# A minibinder on the helical face of an HPt domain-containing protein

The binder covers a largely helical surface of its target, an HPt domain-containing protein, where a hydrophobic patch lies among acidic and small polar side chains. Binder helix 2 supplies most of the contacts, helped by helices 1 and 3 and the connecting loops.

Target sequence: MADKHLDRDVLSALQEVMEDEYPTLLDTFLADSQERLSLLLKAGDAETLGATAHSFKGSCSNMGALRLAELCHELEQITRHATLKGVEQLVREINDEFALVRPLYEAERQRSMADKATVRRF

Starting binder sequence: SALRRFVRKLVEQPDEGFLRLLVQVFSPSSAERKREVAAILREYLDRGANPEAAARMREHFRDFLERNQ

Folding the sequences together gives this model.
Amino acid sequence: MADKHLDRDVLSALQEVMEDEYPTLLDTFLADSQERLSLLLKAGDAETLGATAHSFKGSCSNMGALRLAELCHELEQITRHATLKGVEQLVREINDEFALVRPLYEAERQRSMADKATVRRF
Amino acid sequence: SALRRFVRKLVEQPDEGFLRLLVQVFSPSSAERKREVAAILREYLDRGANPEAAARMREHFRDFLERNQ
Repeated sequence: MADKHLDRDVLSALQEVMEDEYPTLLDTFLADSQERLSLLLKAGDAETLGATAHSFKGSCSNMGALRLAELCHELEQITRHATLKGVEQLVREINDEFALVRPLYEAERQRSMADKATVRRF
Repeated sequence: SALRRFVRKLVEQPDEGFLRLLVQVFSPSSAERKREVAAILREYLDRGANPEAAARMREHFRDFLERNQ
């Protein structure tokens, strides 16, 4: 229930793999997400919206942002049809969801830095 | 190793949005760490069963692989 916005099993696996680079991965994801969101807000055509939504869905899925990935998938599906009805609403929902998850990823970054410091102090 | 299993899965099912992140993530890493990652990438890209996926991966990591031999 609490993890529909953030899959902690995904993040745990990423931390194991990335080790010292894990905080950088989290920072990179947040910056890239902001850039993707800015492109969605500015886009005026189905091709740009679709390509951006597809890319953003991929990064969100792999980073455990489940609801955000779902919204990006829905946006991608809409852009495959002739009409762009509903695009503005979905982009707003994506914007709102990112605002919700950003502090969760920031907290995860802080947690990972505390873990690094603890391991080093033996 | 977890990194080796991760790279194997990545080569099998590359994702454009995720690859964009990964290319950037190792930029601040030590030279030794970068060479380790590059060596693992080369191993699985050379051995990959999916040539199209491997080609996409090589395109994204081209500069990284060249700089970290």

All structures and binding effects described here are computed, not measured. Each trial modifies the baseline, the best design so far, and its substitutions carry forward only where stated.

## Helix 2 and its flanks

Trial 1 makes A2E/S29D. Binder Ala2 rests against target Glu16 and Val17, and binder Ser29 hydrogen-bonds to target Glu21. By the model's reckoning, the variant is a far weaker binder than the baseline. The new Glu2 sits near target Glu19, Asp29 has no stable partner, and binder Arg33 loses its salt bridge to target Glu21. Repulsion from this acidic edge is a likely cause.

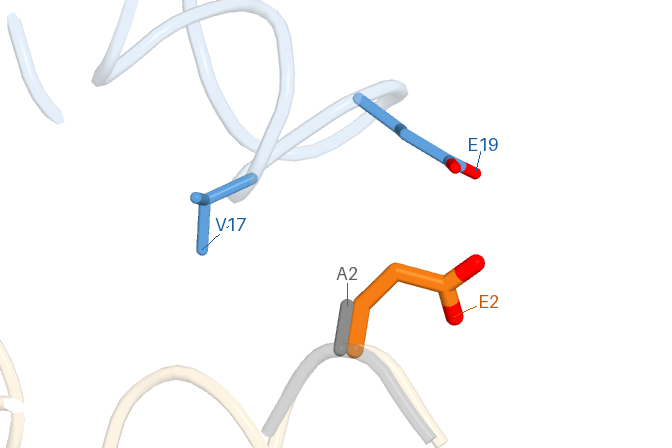
A2E near target Val17 and Glu19, with the old binder overlaid on the new pose (old side chain gray, new orange, target blue). Dashes in these pictures mark polar contacts in a single prediction; the text follows the consensus of the predictions, so the two can differ.

Trial 2 makes L3F/R20P/L21F. Binder Leu3 grazes target Val17. Binder Arg20 forms a salt bridge with target Asp32, hydrogen-bonds to Ser55 and lies against Arg36. Binder Leu21 nestles among target Leu25, Thr28, Phe29, Asp32, Ser59 and Met63. With these substitutions included, the binder is expected to fall far short of the baseline. Phe3 meets target Val17, but Pro20 loses the arginine's contacts and Phe21 misses target Leu25 and Met63. Proline may also distort helix 2.

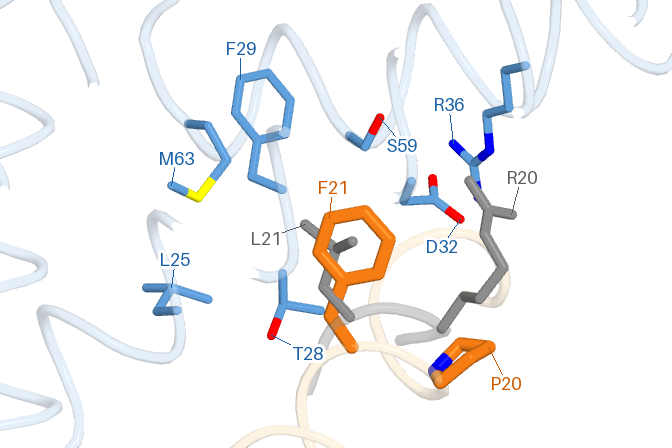
L21F and R20P with target Leu25, Phe29, Asp32, Arg36 and Met63.

Trial 3 makes Q13E/S29A in the binder's loops. Gln13 has no lasting target contact, while Ser29 hydrogen-bonds to target Glu21. The pair likely favors complex formation, according to the prediction, and joins the baseline. Ala29 now leans on target Glu21, and binder Val25 reaches target Thr24. A closer fit may outweigh the lost hydrogen bond, though neither substitution is tested alone.

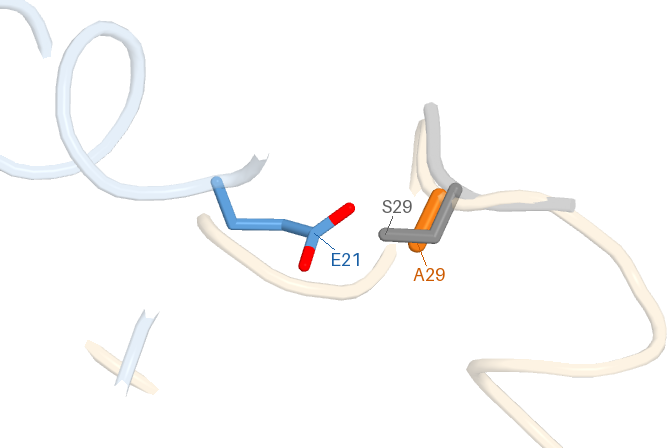
S29A beside target Glu21.

Trial 4 makes S30P/E32A, where the binder enters helix 3 and neither old residue steadily touches the target. The predicted binding verdict is favorable, and both are kept. Pro30 brushes target Glu21, Ala32 stays clear, and binder Leu22 gains contact with target Met18. Proline may stiffen the loop, and removing a negative charge may suit the acidic surface.

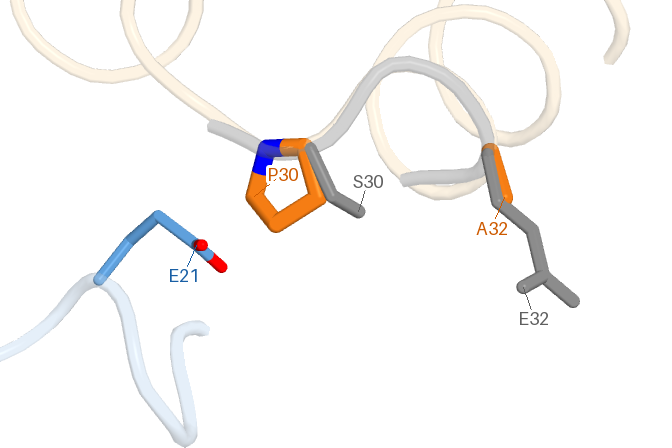
S30P and E32A with target Glu21.

## The central face of helix 2

Trial 5 makes F18T/R20Y. Binder Phe18 lies against target Asn62, and binder Arg20 engages target Asp32, Arg36 and Ser55. The pair is predicted to make the design bind far worse. Thr18 hydrogen-bonds to target Asn62, while Tyr20 merely rests on target Asp32. Losing the salt bridge is a plausible cause, though the smaller residue at 18 may contribute.

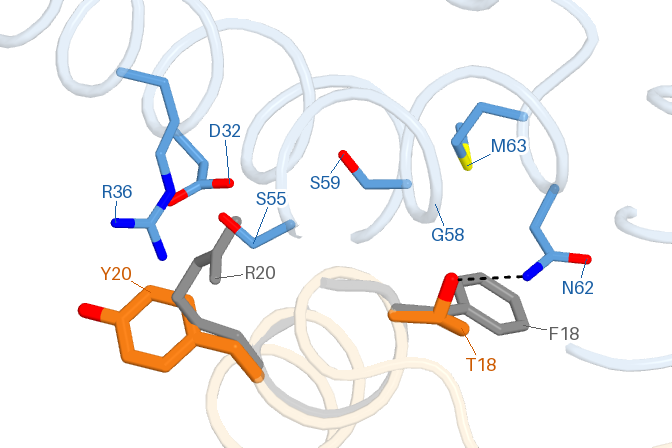
R20Y and F18T with target Asp32, Arg36, Ser55 and Asn62.

Trial 6 makes G17Y/V25L. Binder Gly17 skims target Ser55 and Ser59, and binder Val25 sits among target Met18, Glu21, Thr24, Leu25 and Thr28. Relative to the baseline, the modelled interaction is much weaker. The variant cannot be placed reliably, so its contacts are unknown. Either larger side chain could crowd the interface.

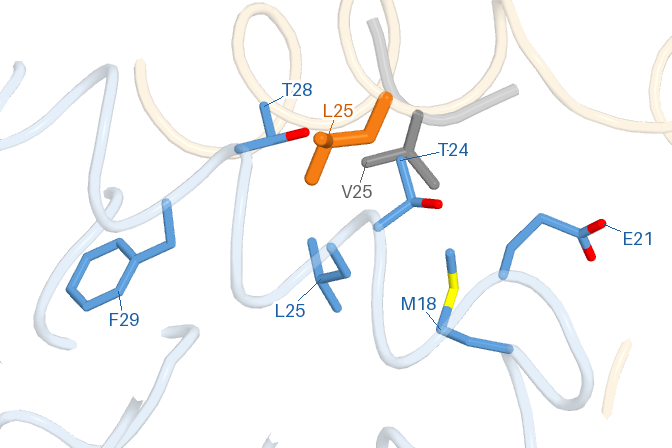
V25L overlaid on the earlier pose, with target Met18, Glu21, Thr24, Leu25 and Thr28.

Trial 7 makes G17T/Q24L/R33K. Besides Gly17, this replaces binder Gln24, which touches target Thr28, and binder Arg33, which pairs with target Glu21 and hydrogen-bonds to the backbone of Val17 and Met18. The model rates the variant a far weaker binder. Thr17 engages target Ser55 and Ser59, and Leu24 still meets target Thr28, but Lys33 holds nothing steadily. Lysine probably cannot reproduce arginine's spread of hydrogen bonds, although binder Ala2, Asp15 and Arg20 also lose packing.

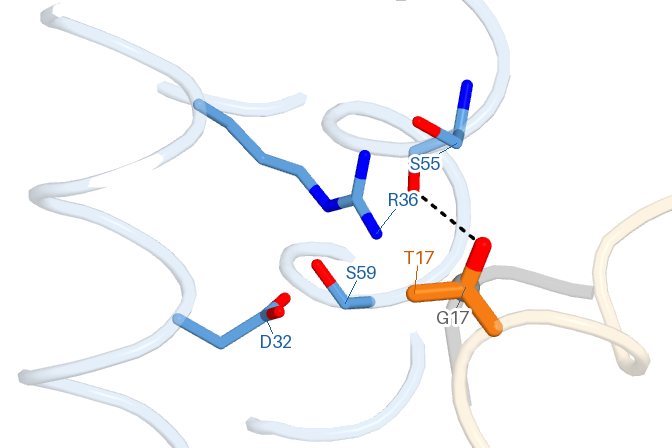
G17T with target Asp32, Arg36, Ser55 and Ser59.

Trial 8 makes F6I/G17S/R20Y. In the binder, Phe6 covers target Val17, Gly17 skims the target serines, and Arg20 pairs with target Asp32. Carrying this set, the binder is expected to underperform the baseline badly. Ile6 retains its contact, and Ser17 hydrogen-bonds to the backbone of target Ser55 and Ser59. Tyr20 finds no stable partner, again suggesting that the arginine matters.

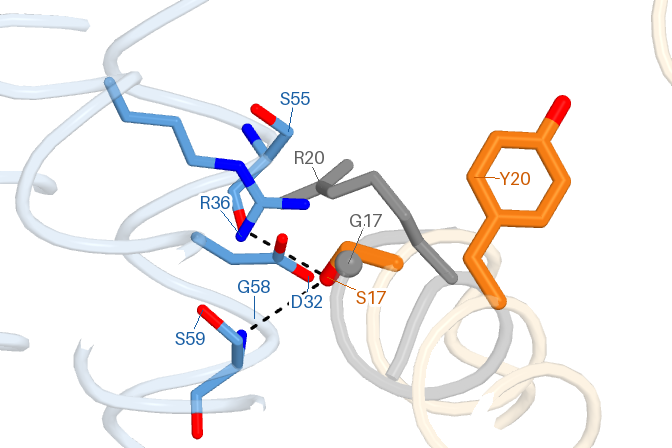
R20Y and G17S with target Asp32, Arg36, Ser55 and Ser59.

## The hydrophobic patch and its acidic edge

Trial 9 makes F26I/P30K. Binder Phe26 lies against target Met18 and Glu21, and binder Pro30 brushes the latter. In the prediction, the pair likely leaves complex formation about unchanged. Neither new residue holds a target contact, but binder Arg33 gains a salt bridge to target Glu19. Either the ring's contacts are dispensable or the new bridge compensates.

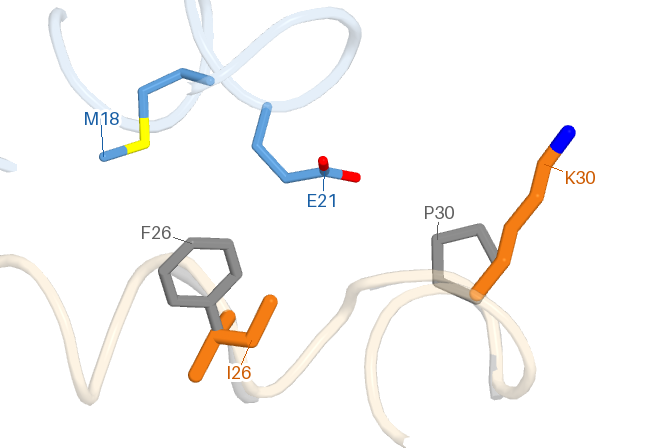
F26I and P30K with target Met18 and Glu21.

Trial 10 makes L21S/V25F, at two binder positions that share target Leu25 and Thr28. The computed binding verdict is strongly unfavorable. No dependable pose emerges. Serine probably leaves the hydrophobic patch underfilled, and phenylalanine may be too bulky for the valine's site.

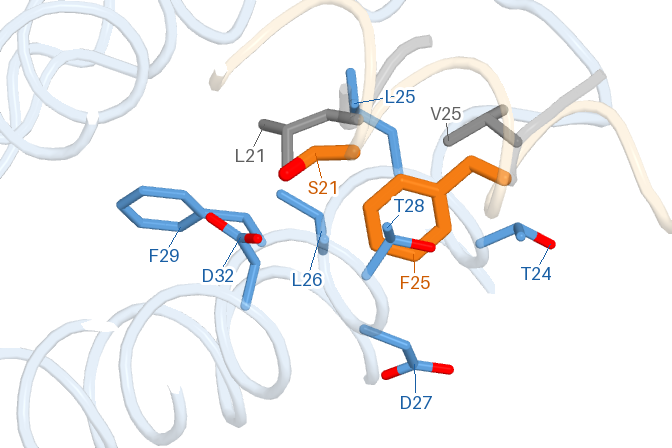
V25F and L21S overlaid on the earlier pose, with target Thr24, Leu25, Thr28, Phe29 and Asp32.

Trial 11 makes F26A/R33K. Both old binder residues contact target Met18 and Glu21, and Arg33 also holds the target Val17 backbone. The pair makes the design bind much worse in the model. Ala26 loses contact. Lys33 keeps the Val17 bond and pairs with target Glu19, but gives up the Met18 bond and Glu21 salt bridge. Since trial 9 tolerates lost contacts at 26, lysine is the likelier cause.

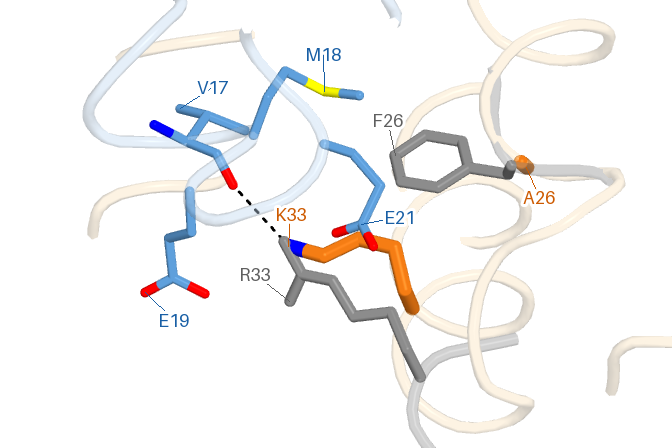
R33K and F26A with target Val17, Met18, Glu19 and Glu21.

Trial 12 makes G17T/L21S, replacing the binder glycine beside target Ser55 and the leucine on the hydrophobic patch. Against the baseline, the predicted interaction is far weaker. The binder shifts, Thr17 has no steady partner, Ser21 only grazes target Asn62, and binder Arg20 loses its salt bridge. This suggests that Leu21 helps seat helix 2.

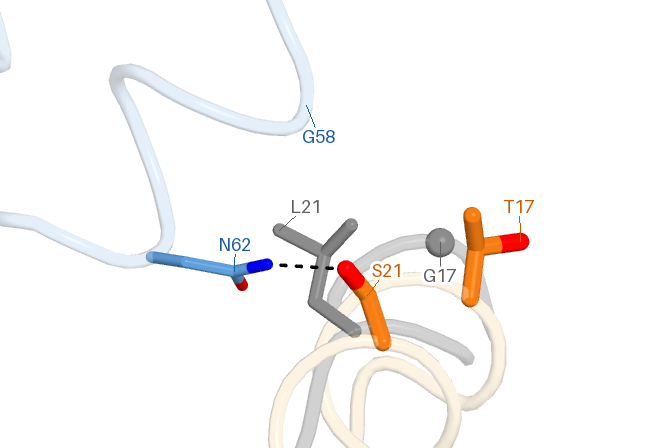
L21S and G17T near target Gly58 and Asn62, with the old binder overlaid on the new pose.

## The rim, the scaffold and the core

Trial 13 makes F6Y/F18Y, adding hydroxyls to binder rings that touch target Val17 and Asn62, respectively. By the model's estimate, the variant binds more weakly than the baseline. Tyr6 adds target Leu14, and Tyr18 adds target Ser59 and Met63, but binder Arg20 and Leu21 lose some packing. Gains at the rim may come at the center's expense.

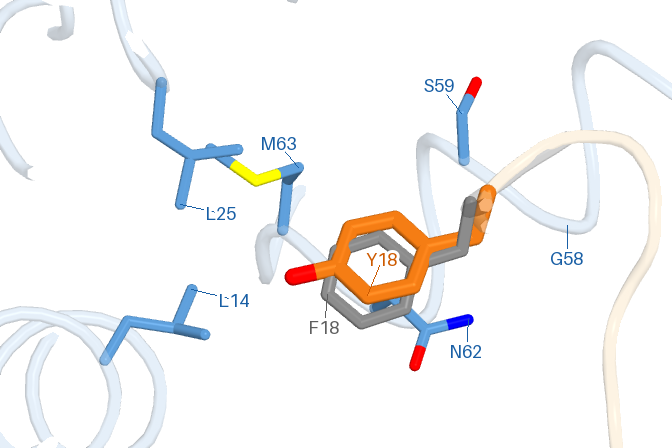
F18Y with target Leu14, Ser59, Asn62 and Met63.

Trial 14 makes I40V/D46A in binder helix 3, where neither residue engages the target. With this pair included, the binder is expected to track the baseline closely. Both new residues also stay off the interface, which fits the neutral result.

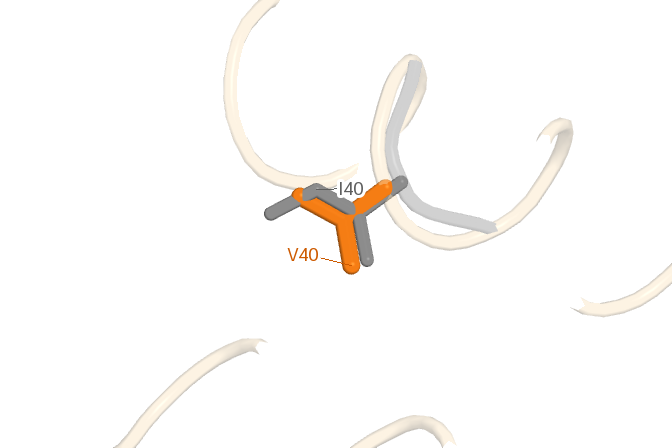
I40V, with no target residue close enough to draw.

Trial 15 makes F26W/Y44E/R56I. Binder Phe26 touches target Met18 and Glu21, while binder Tyr44 and Arg56, in helices 3 and 4, have no lasting target contact. As modelled, the set likely favors complex formation, and it joins the baseline. Trp26 rests on target Met18 alone, Glu44 and Ile56 stay clear, and binder Phe6 gains target Leu14. These contacts do not clearly explain the gain or single out one substitution.

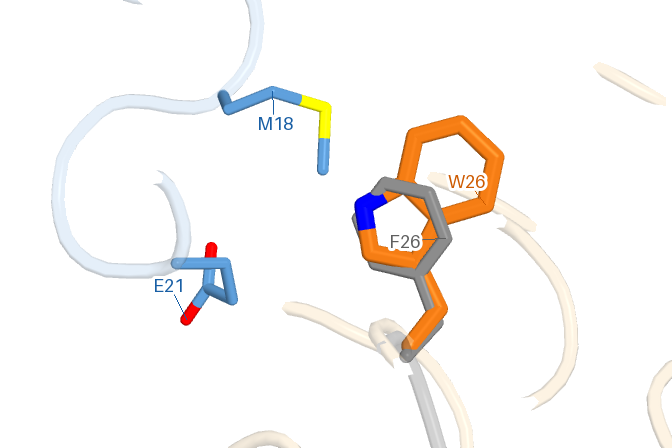
F26W with target Met18 and Glu21.

Trial 16 makes G17L/L21S. Binder Gly17 lightly touches the target serines, and binder Leu21 covers the hydrophobic patch. The predicted verdict on binding is unfavorable. Leu17 lies against target Arg36, Ser55 and Ser59, while Ser21 trades broad packing for a hydrogen bond to target Asp32. The new leucine may partly compensate, since the loss is milder than in the other L21S trials.

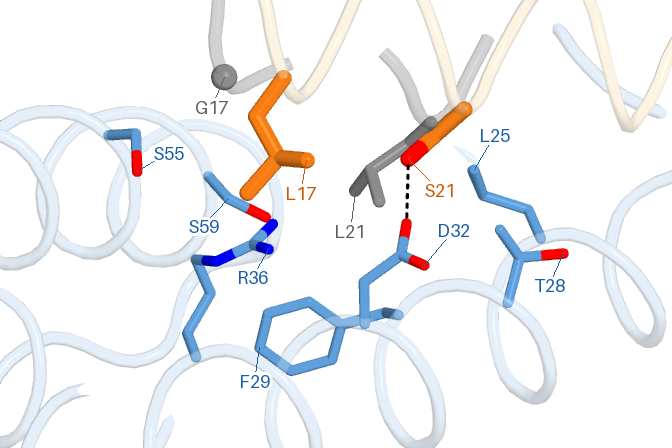
L21S and G17L with target Leu25, Phe29, Asp32, Arg36, Ser55 and Ser59.

Trial 17 makes F6I/F18Y. Binder Phe6 covers target Leu14 and Val17, and binder Phe18 meets target Asn62. The pair is computed to make the design bind far worse. Contact with target Leu14 passes from position 6 to Tyr18, and binder Arg33 loses its bond to the target Met18 backbone. Such modest changes explain the large drop only in part.

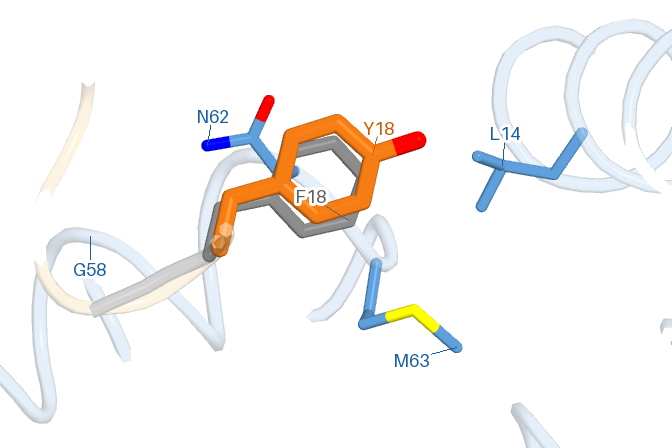
F18Y with target Leu14, Gly58, Asn62 and Met63.

## The whole interface

The best design comes from trial 15 and carries Q13E/F26W/S29A/S30P/E32A/Y44E/R56I. It is predicted to bind far better than the starting binder, with a confidently modelled interface.

Final binder sequence: SALRRFVRKLVEEPDEGFLRLLVQVWSPAPAARKREVAAILREELDRGANPEAAAIMREHFRDFLERNQ

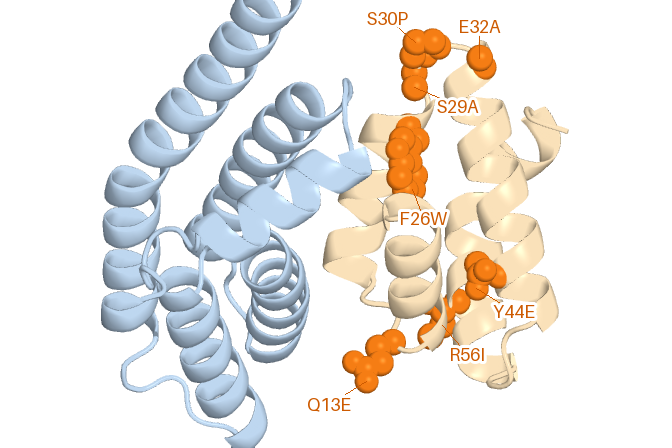
The final complex, with the target pale blue, the binder pale orange and the changed side chains as orange spheres.

Because substitutions always come in groups, preferences at single positions are inferences. The predictions favor an aliphatic core on the binder: leucine at 21 against target Leu25, Phe29 and Met63, and compact valine at 25. They also favor arginine at 20, for target Asp32 and Ser55, and at 33, for target Glu21 and the nearby backbone. No tested variant improves on binder Phe6, Gly17 or Phe18.

The predicted gains leave those residues intact and come with changes at the periphery, including Trp26 on target Met18 and Ala29 and Pro30 by target Glu21. The predictions argue against adding acidic side chains near target Glu19 and Glu21, replacing either interface arginine, putting serine or phenylalanine at binder position 21, or adding bulk at 25.